Q: The target is a restriction endonuclease from Hyphomicrobiales, possibly a single domain of it: MFEITGDAIALLNDTDLRALIGRLCEAELRRQGNPVSHVTWGGNQTAKDGGLDVHVALPPGTNVGGFIPRPETGFQVKKPDMPHGEILDEMKADGVVRPVIVDLAKASGAYIIVSSTGSTAFSALKNRKKAMADAVEGVEDASKLALDFYDRNRVVAP

The starting binder is a nanobody, numbered sequentially along its chain: DVQLVESGGGLVQPGGSLRLSCAASGDVDRIRFRGWYRQAPGKQRELVATIIGHILILYADSVKGRFTISRDNAKNTVYLQMNSLRPEDTAVYYCNALARINPSDLEDYWGQGTLVTVSS

This is the structural model for those sequences.
């Protein structure tokens, strides 16, 4: 696991933050003995899934946990604050849940929004998770999908 | 284009110290991450330490408290001070830079590597 020094997560732009999340995923997989080639992100633009900023795709049943909660885990990475309405706008296009999220649900995967700014209070985190749950209400297989929100406190302690 | 040149590797006894240097040249203004990776025989290349922008530093758990990454902006050089070296630190150490290639993407650049051998 990496030690993060300096309280600078909030100052990273979207591109740097996405690369950081990718590096953290690679480090976590290496720590677990899993192949890091199963992570795709900015530096792998030609292989990138068009719907996710960082994607971990391991065989079903692979032992994972912590920062990467499921073998199939997708991250959306945003510098700006993500209050309730922004979360809904991110997860839906024209009122319809984005196909990549539906696919993660079918795979019993995880969908995580990372945001480096805004409040880190417990109540803010709770409201953001509620908004994510609301966004997938009515989606087939929604009960199979793990949802989480990583604020900058979670990123510095992966 | 970014060019990276490492120096400072060598043979050292357990408990010893080495300081690696990495000079960057070329399009250095595009660099967002600067760091060190290492690769022992038969293992995947692993991150040792990296500086992101001017303020965020990451260390691998296996080296924290023993290794320190630092930089000299005037020389475009990053250093890795390695203290309390152990046989398991034996590896080829690679300087790395992650540099912007367009507004939303970064690309890795690597040095040629410098061998560090920690031998009892």
């Amino acid at each position: 696991m990496f030690e993060i020094t300096g309280d600078a997560i909030a100052l990273l732009n979207d591109t740097d933050l996405r690369a950081l999340i990718g590096r953290l995923c690679e480090a976590e997989l290496r720590r677990q003995g899993n192949p890091v080639s199963h992570v795709t992100w900015g530096g792998n633009q030609t292989a990138k899934d068009g719907g996710l900023d960082v994607h971990v795709a391991l065989p079903p049943g692979t032992n994972v946990g912590g920062f990467i909660p499921r073998p199939e885990t997708g991250f959306q990475v945003k510098k700006p604050d993500m209050p309730h309405g922004e979360i809904l706008d991110e997860m839906k296009a024209d009122g319809v849940v984005r196909p990549v999220i539906v696919d993660l649900a079918k795979a019993s995967g995880a969908y995580i929004i990372v945001s480096s700014t805004g409040s880190t209070a417990f109540s803010a985190l709770k409201n953001r998770k509620k908004a994510m749950a609301d966004a997938v209400e009515g989606v087939e297989d929604a009960s199979k999908l793990a949802l989480d929100f990583y604020d900058r406190n979670r990123v510095v302690a992966p | 284009d970014v060019q990276l040149v490492e120096s400072g590797g060598g043979l050292v006894q357990p408990g010893g110290s080495l300081r690696l240097s990495c000079a960057a040249s070329g399009d250095v203004d595009r660099i967002r991450f600067r760091g060190w990776y290492r690769q022992a025989p038969g293992k995947q290349r692993e991150l040792v330490a990296t500086i992101i922008g001017h303020i965020l530093i990451l260390y691998a758990d296996s080296v924290k408290g023993r290794f320190t990454i630092s930089r000299d902006n005037a020389k475009n050089t990053v250093y890795l001070q390695m203290n309390s070296l152990r046989p398991e630190d034996t590896a080829v150490y690679y300087c790395n830079a992650l540099a912007r290639i367009n507004p939303s993407d970064l690309e890795d650049y690597w040095g040629q590597g410098t061998l560090v051998t920690v031998s009892s």

Where do they meet?

A: Mostly on the target's N-terminal stretch and helices. The binder's CDR2 covers the hydrophobic target residues I4, A8, I9 and L11. CDR1 meets D16, A19 and L20, CDR3 reaches T15, R18 and R23, and the framework touches E3, R23 and R30. Every structure and binding outcome here comes from computation, not measurement.

Q: The first candidate is L58→G + N96→T. The binder's L58, in CDR2, rests on target I4, and N96, in CDR3, grazes R23. Does predicted affinity go up or down?

A: Far down, with no reliable pose. Glycine removes a hydrophobic side chain and may loosen the backbone, though N96→T could also contribute.

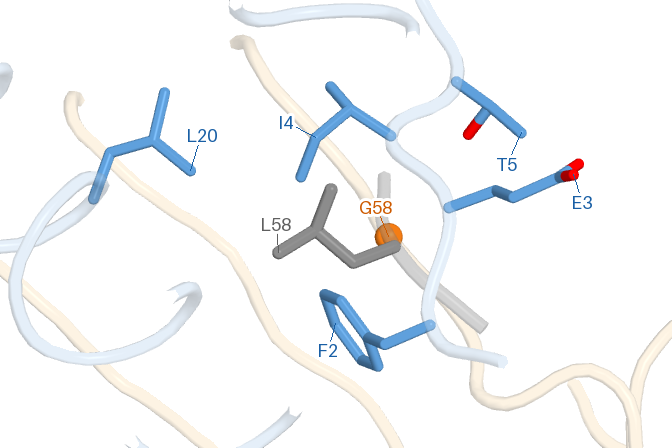
L58→G near target F2, E3, I4, T5 and L20, with the old side chain gray, the new residue orange and the target blue. Throughout, dashed lines are the polar contacts of just the one model drawn; a bond that most other predictions lack is treated as absent in the text.

Q: The binder's D108, in CDR3, forms a salt bridge with target R23. What is the predicted consequence of D108→E?

A: Reduced binding. Glutamate keeps the bridge, so the contacts don't explain the loss. Its extra length and flexibility may suit the spot less well.

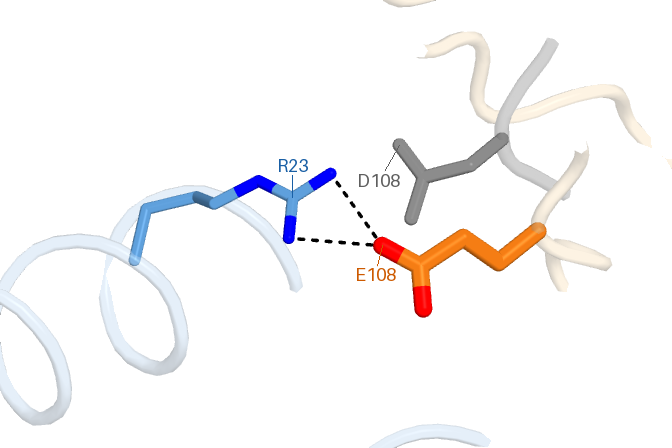
D108→E beside target R23.

Q: Next is L58→I + L98→W + P103→I. L58 lies against target I4. In CDR3, L98 leans on R23 and P103 makes a backbone hydrogen bond to T15. Is this modelled to bind more tightly than the current lead?

A: No, far more weakly, and no placement is dependable. Tryptophan may crowd R23, or losing proline may relax the loop, but the mutations can't be separated.

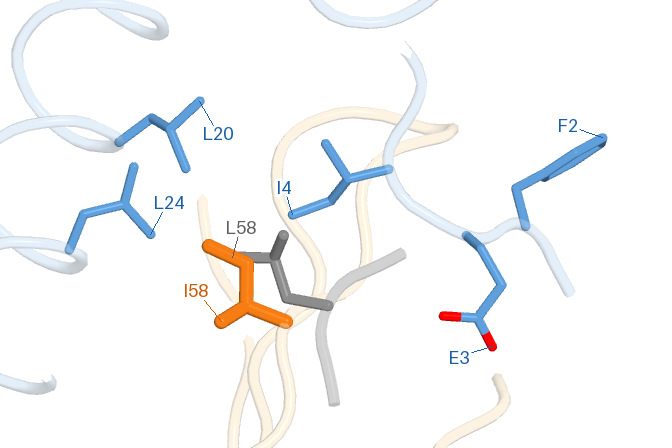
L58→I near target F2, E3, I4, L20 and L24.

Q: Should L56→T + L58→F + N96→E go into affinity maturation? L56, in CDR2, covers target I4 and I9, L58 meets I4, and N96 brushes R23.

A: No, it is predicted to undermine binding severely, leaving the pose uncertain. Threonine offers less hydrophobic surface and phenylalanine needs more room, which might outweigh any attraction between glutamate and R23.

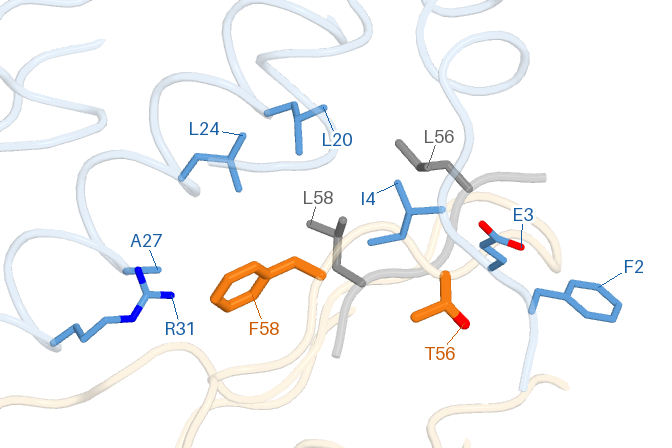
L56→T and L58→F near target F2, I4, L20 and L24.

Q: Both H54→N and I57→L are in CDR2. H54 has no lasting target contact, and I57 skims E3 and I4. Which way does computed affinity move?

A: Up, and this becomes the current lead. N54 stays clear of the target and L57 still only skims it, but the binder's I52 now rests on target L12. The pair may help the loop settle.

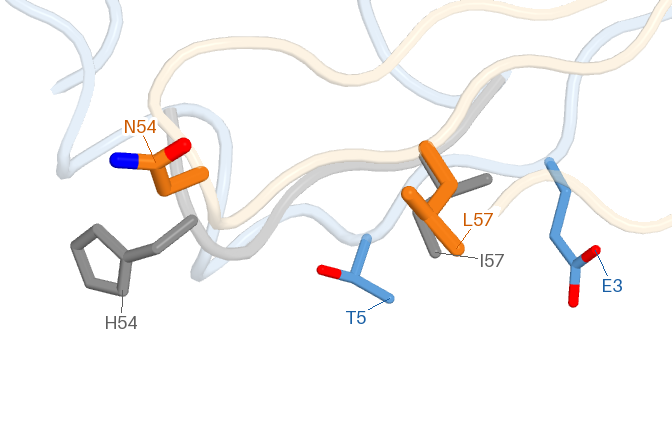
H54→N and I57→L, with target E3 and T5.

Q: What is expected from I55→L + L57→H + L98→Y? I55, in CDR2, sits on target A8 and L11, L57 brushes E3 and I4, and L98 now touches R23 and W41.

A: Greatly reduced binding, without a trustworthy pose. Tyrosine may be too large at 98, though the altered shape and polarity of CDR2 could matter as much.

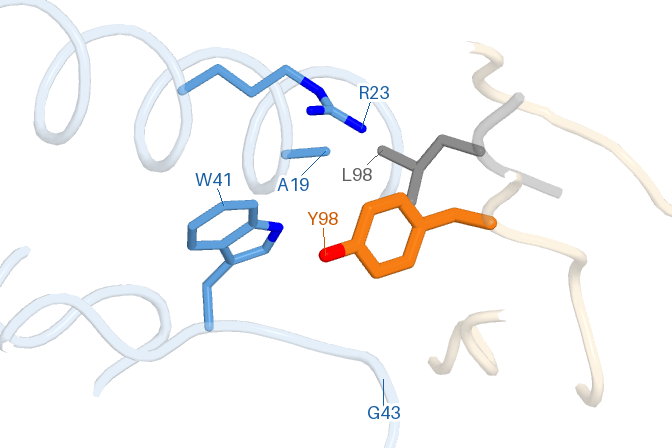
L98→Y near target A19, R23, W41 and G43.

Q: In the current lead, L56 nestles among target I4, A8, I9 and L12, and L98 lies against R23 and W41. Is L56→Y + L98→V predicted to bind more tightly?

A: No, much more weakly, and the model can't place it with confidence. Tyrosine might overfill the hydrophobic patch, while valine might fall short of leucine's partners.

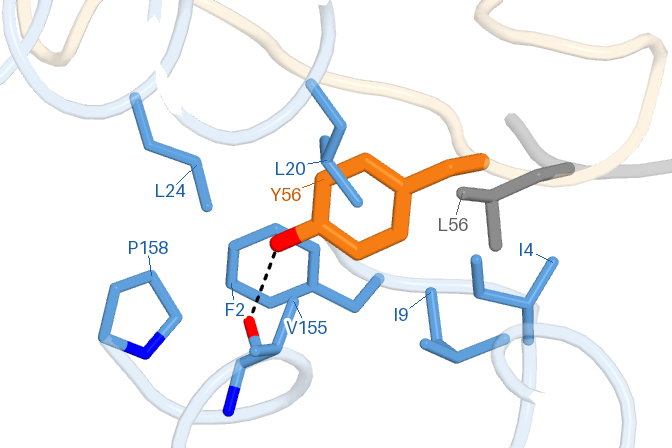
L56→Y near target F2, I4, I9, L20 and L24.

Q: G53, in CDR2, makes no consistent target contact. Is G53→A worth carrying forward?

A: Yes, it boosts predicted binding and joins the current lead. The new methyl lightly touches target L12 and D16, and alanine may also stiffen the loop. The gain comes despite the binder's K43 now lying near the similarly charged target R30.

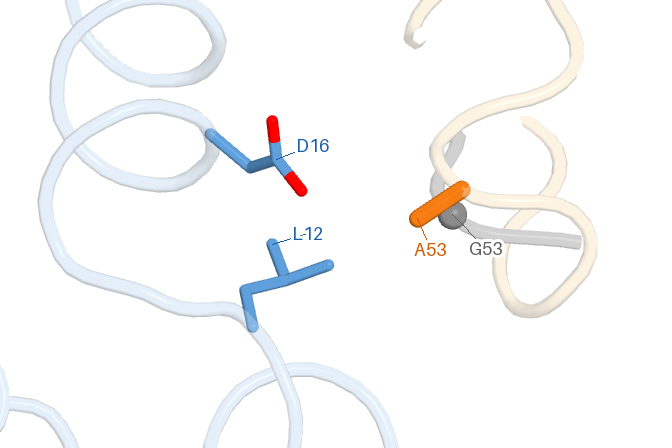
G53→A beside target L12 and D16.

Q: L57 grazes target I4, and S104, in CDR3, makes a backbone hydrogen bond to R18. Does L57→I + S104→T raise or lower predicted affinity?

A: Neither, it seems, so the current lead stays. I57 grazes I4 too, and T104 keeps the bond, plausibly because it uses the backbone. The binder's K43 is no longer close to target R30, with no evident net benefit.

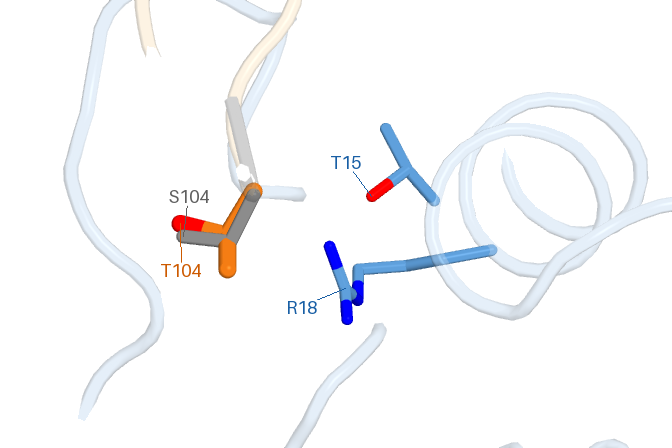
S104→T beside target T15 and R18.

Q: Back to the salt bridge between D108 and target R23. What does D108→R do in the model?

A: It sharply reduces binding, and no clear pose emerges. A positive charge replaces R23's negative partner, so repulsion is a likely cause.

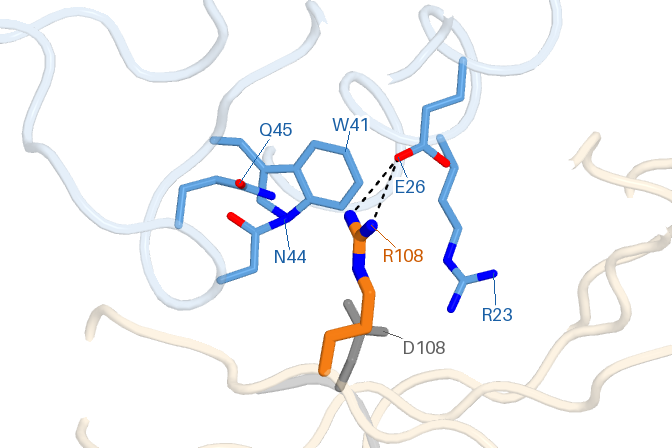
D108→R near target R23, E26, W41, N44 and Q45.

Q: R32, in CDR1, lies against target D16 and forms a salt bridge with it. N96 now hydrogen-bonds to R23, and E107, in CDR3, brushes G43. Is R32→K + N96→W + E107→S expected to bind more tightly?

A: No, far more weakly, with its position unresolved. Lysine keeps the charge but lacks arginine's flat bonding group, and tryptophan is a bulky substitute for asparagine. No single mutation can be blamed.

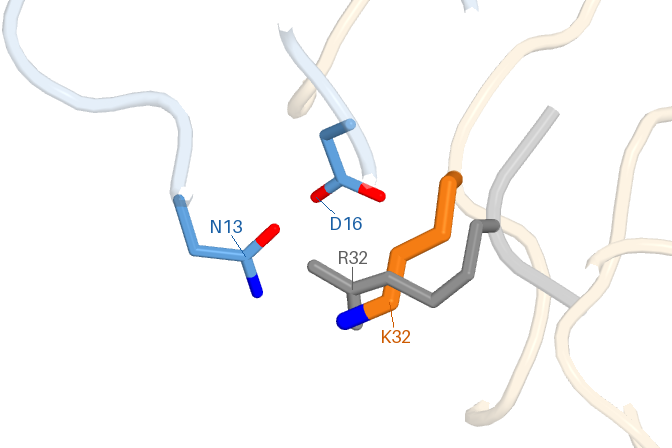
R32→K beside target N13 and D16.

Q: Should R34→L + A99→V + S104→T go forward? Neither R34 in CDR1 nor A99 in CDR3 keeps a target contact, and S104 bonds to R18 through its backbone.

A: Yes, predicted binding improves, making this the current lead. L34 and V99 remain off the target and T104 keeps the bond, so these contacts don't explain the gain. The mutations may support the loops' shapes.

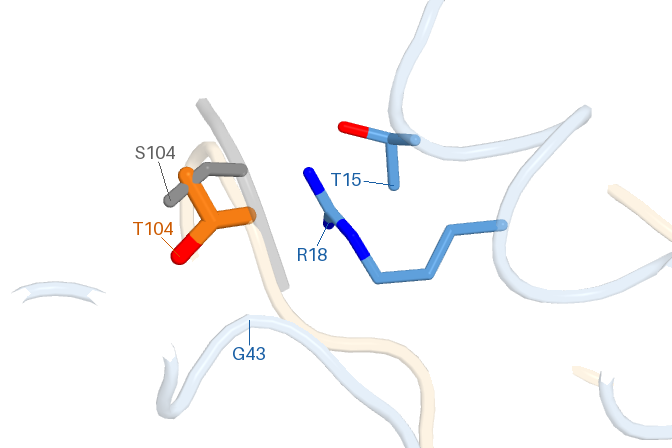
S104→T with target T15, R18 and G43.

Q: I55 rests on target A8 and L11, L98 on R23 and W41, and D108 pairs with R23. Where does I55→M + L98→P + D108→Y take computed affinity?

A: Far down, and the binder docks differently. M55 lands on target R23, P98 meets T5 and V156, and Y108 skims E3, I4 and T5. Losing the salt bridge while reshaping CDR3 may remove what holds the original orientation.

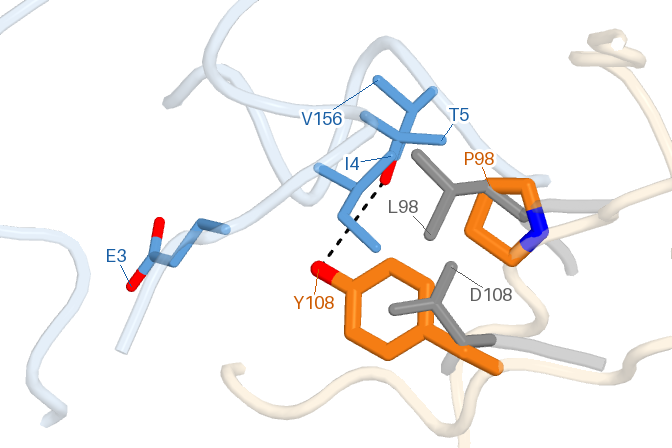
L98→P and D108→Y near target E3, I4, T5 and V156, with the old binder laid onto the new pose.

Q: I52, in CDR2, touches target L12, while L98 meets R23 and W41. How does I52→L + L98→D affect predicted binding?

A: It reduces it greatly. D98 forms a salt bridge with target R23, L52 reaches L12, D16 and L20, L56 and L58 meet L20, and D105 meets G42. But R32 and F33 no longer press on D16, and N96 loses its bond to R23. The new contacts apparently don't repay those losses and the missing leucine against W41.

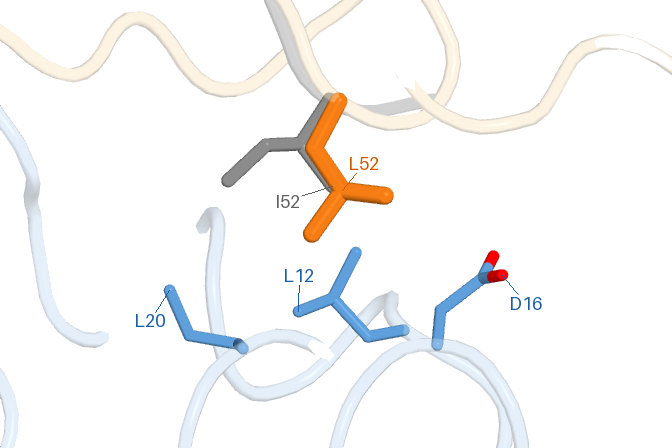
I52→L beside target L12, D16 and L20.

Q: L106, in CDR3, leans on target T15, and D108 pairs with R23. Is L106→K + D108→W modelled to beat the current lead?

A: No, binding is far weaker and the pose unreliable. Removing an acid and adding a lysine probably suits this arginine-bearing surface poorly.

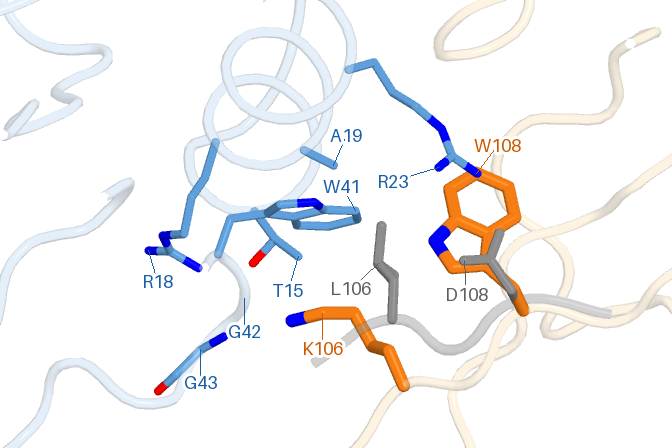
L106→K and D108→W near target T15, R18, R23 and W41, with the variant laid onto the earlier design's pose.

Q: Which design comes out best?

A: The one carrying R34→L + G53→A + H54→N + I57→L + A99→V + S104→T, with a confident modelled interface and far better predicted binding than the start: DVQLVESGGGLVQPGGSLRLSCAASGDVDRIRFLGWYRQAPGKQRELVATIIANILLLYADSVKGRFTISRDNAKNTVYLQMNSLRPEDTAVYYCNALVRINPTDLEDYWGQGTLVTVSS

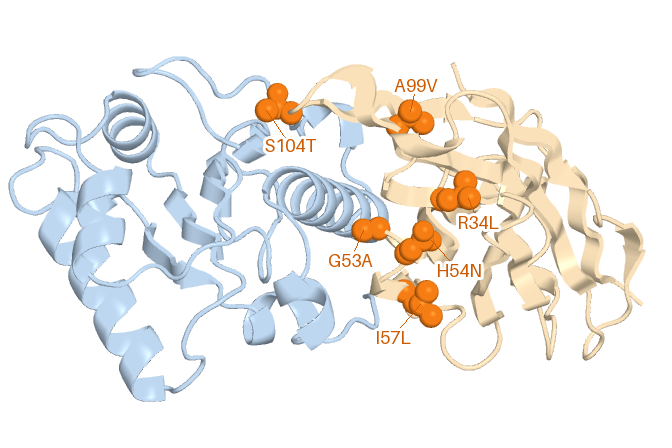
The final complex, with the target pale blue, the binder pale orange and side chains that differ from the start as orange spheres.

Q: What does this target want from a binder?

A: The predictions favor aliphatic side chains at binder I52, I55, L56 and L58, covering target I4, A8, I9, L11, L12 and L24. They favor a short acid, D108, at target R23, alongside hydrogen bonds from Y37 and N96 and with L98 against R23 and W41. The best design also keeps binder R32 paired with target D16, F33 on D16, A19 and L20, and E46 against R30. Its CDR3 holds T15 and R18 through backbone bonds from P103 and T104, with L106 on T15.

The predicted gains come from the margins and supporting positions, such as a small alanine at 53. The predictions argue against lengthening D108 or reversing its charge. Every candidate replacing L56, L58, N96 or L98 also fares much worse, though always with other mutations present, so the case for keeping each is less certain.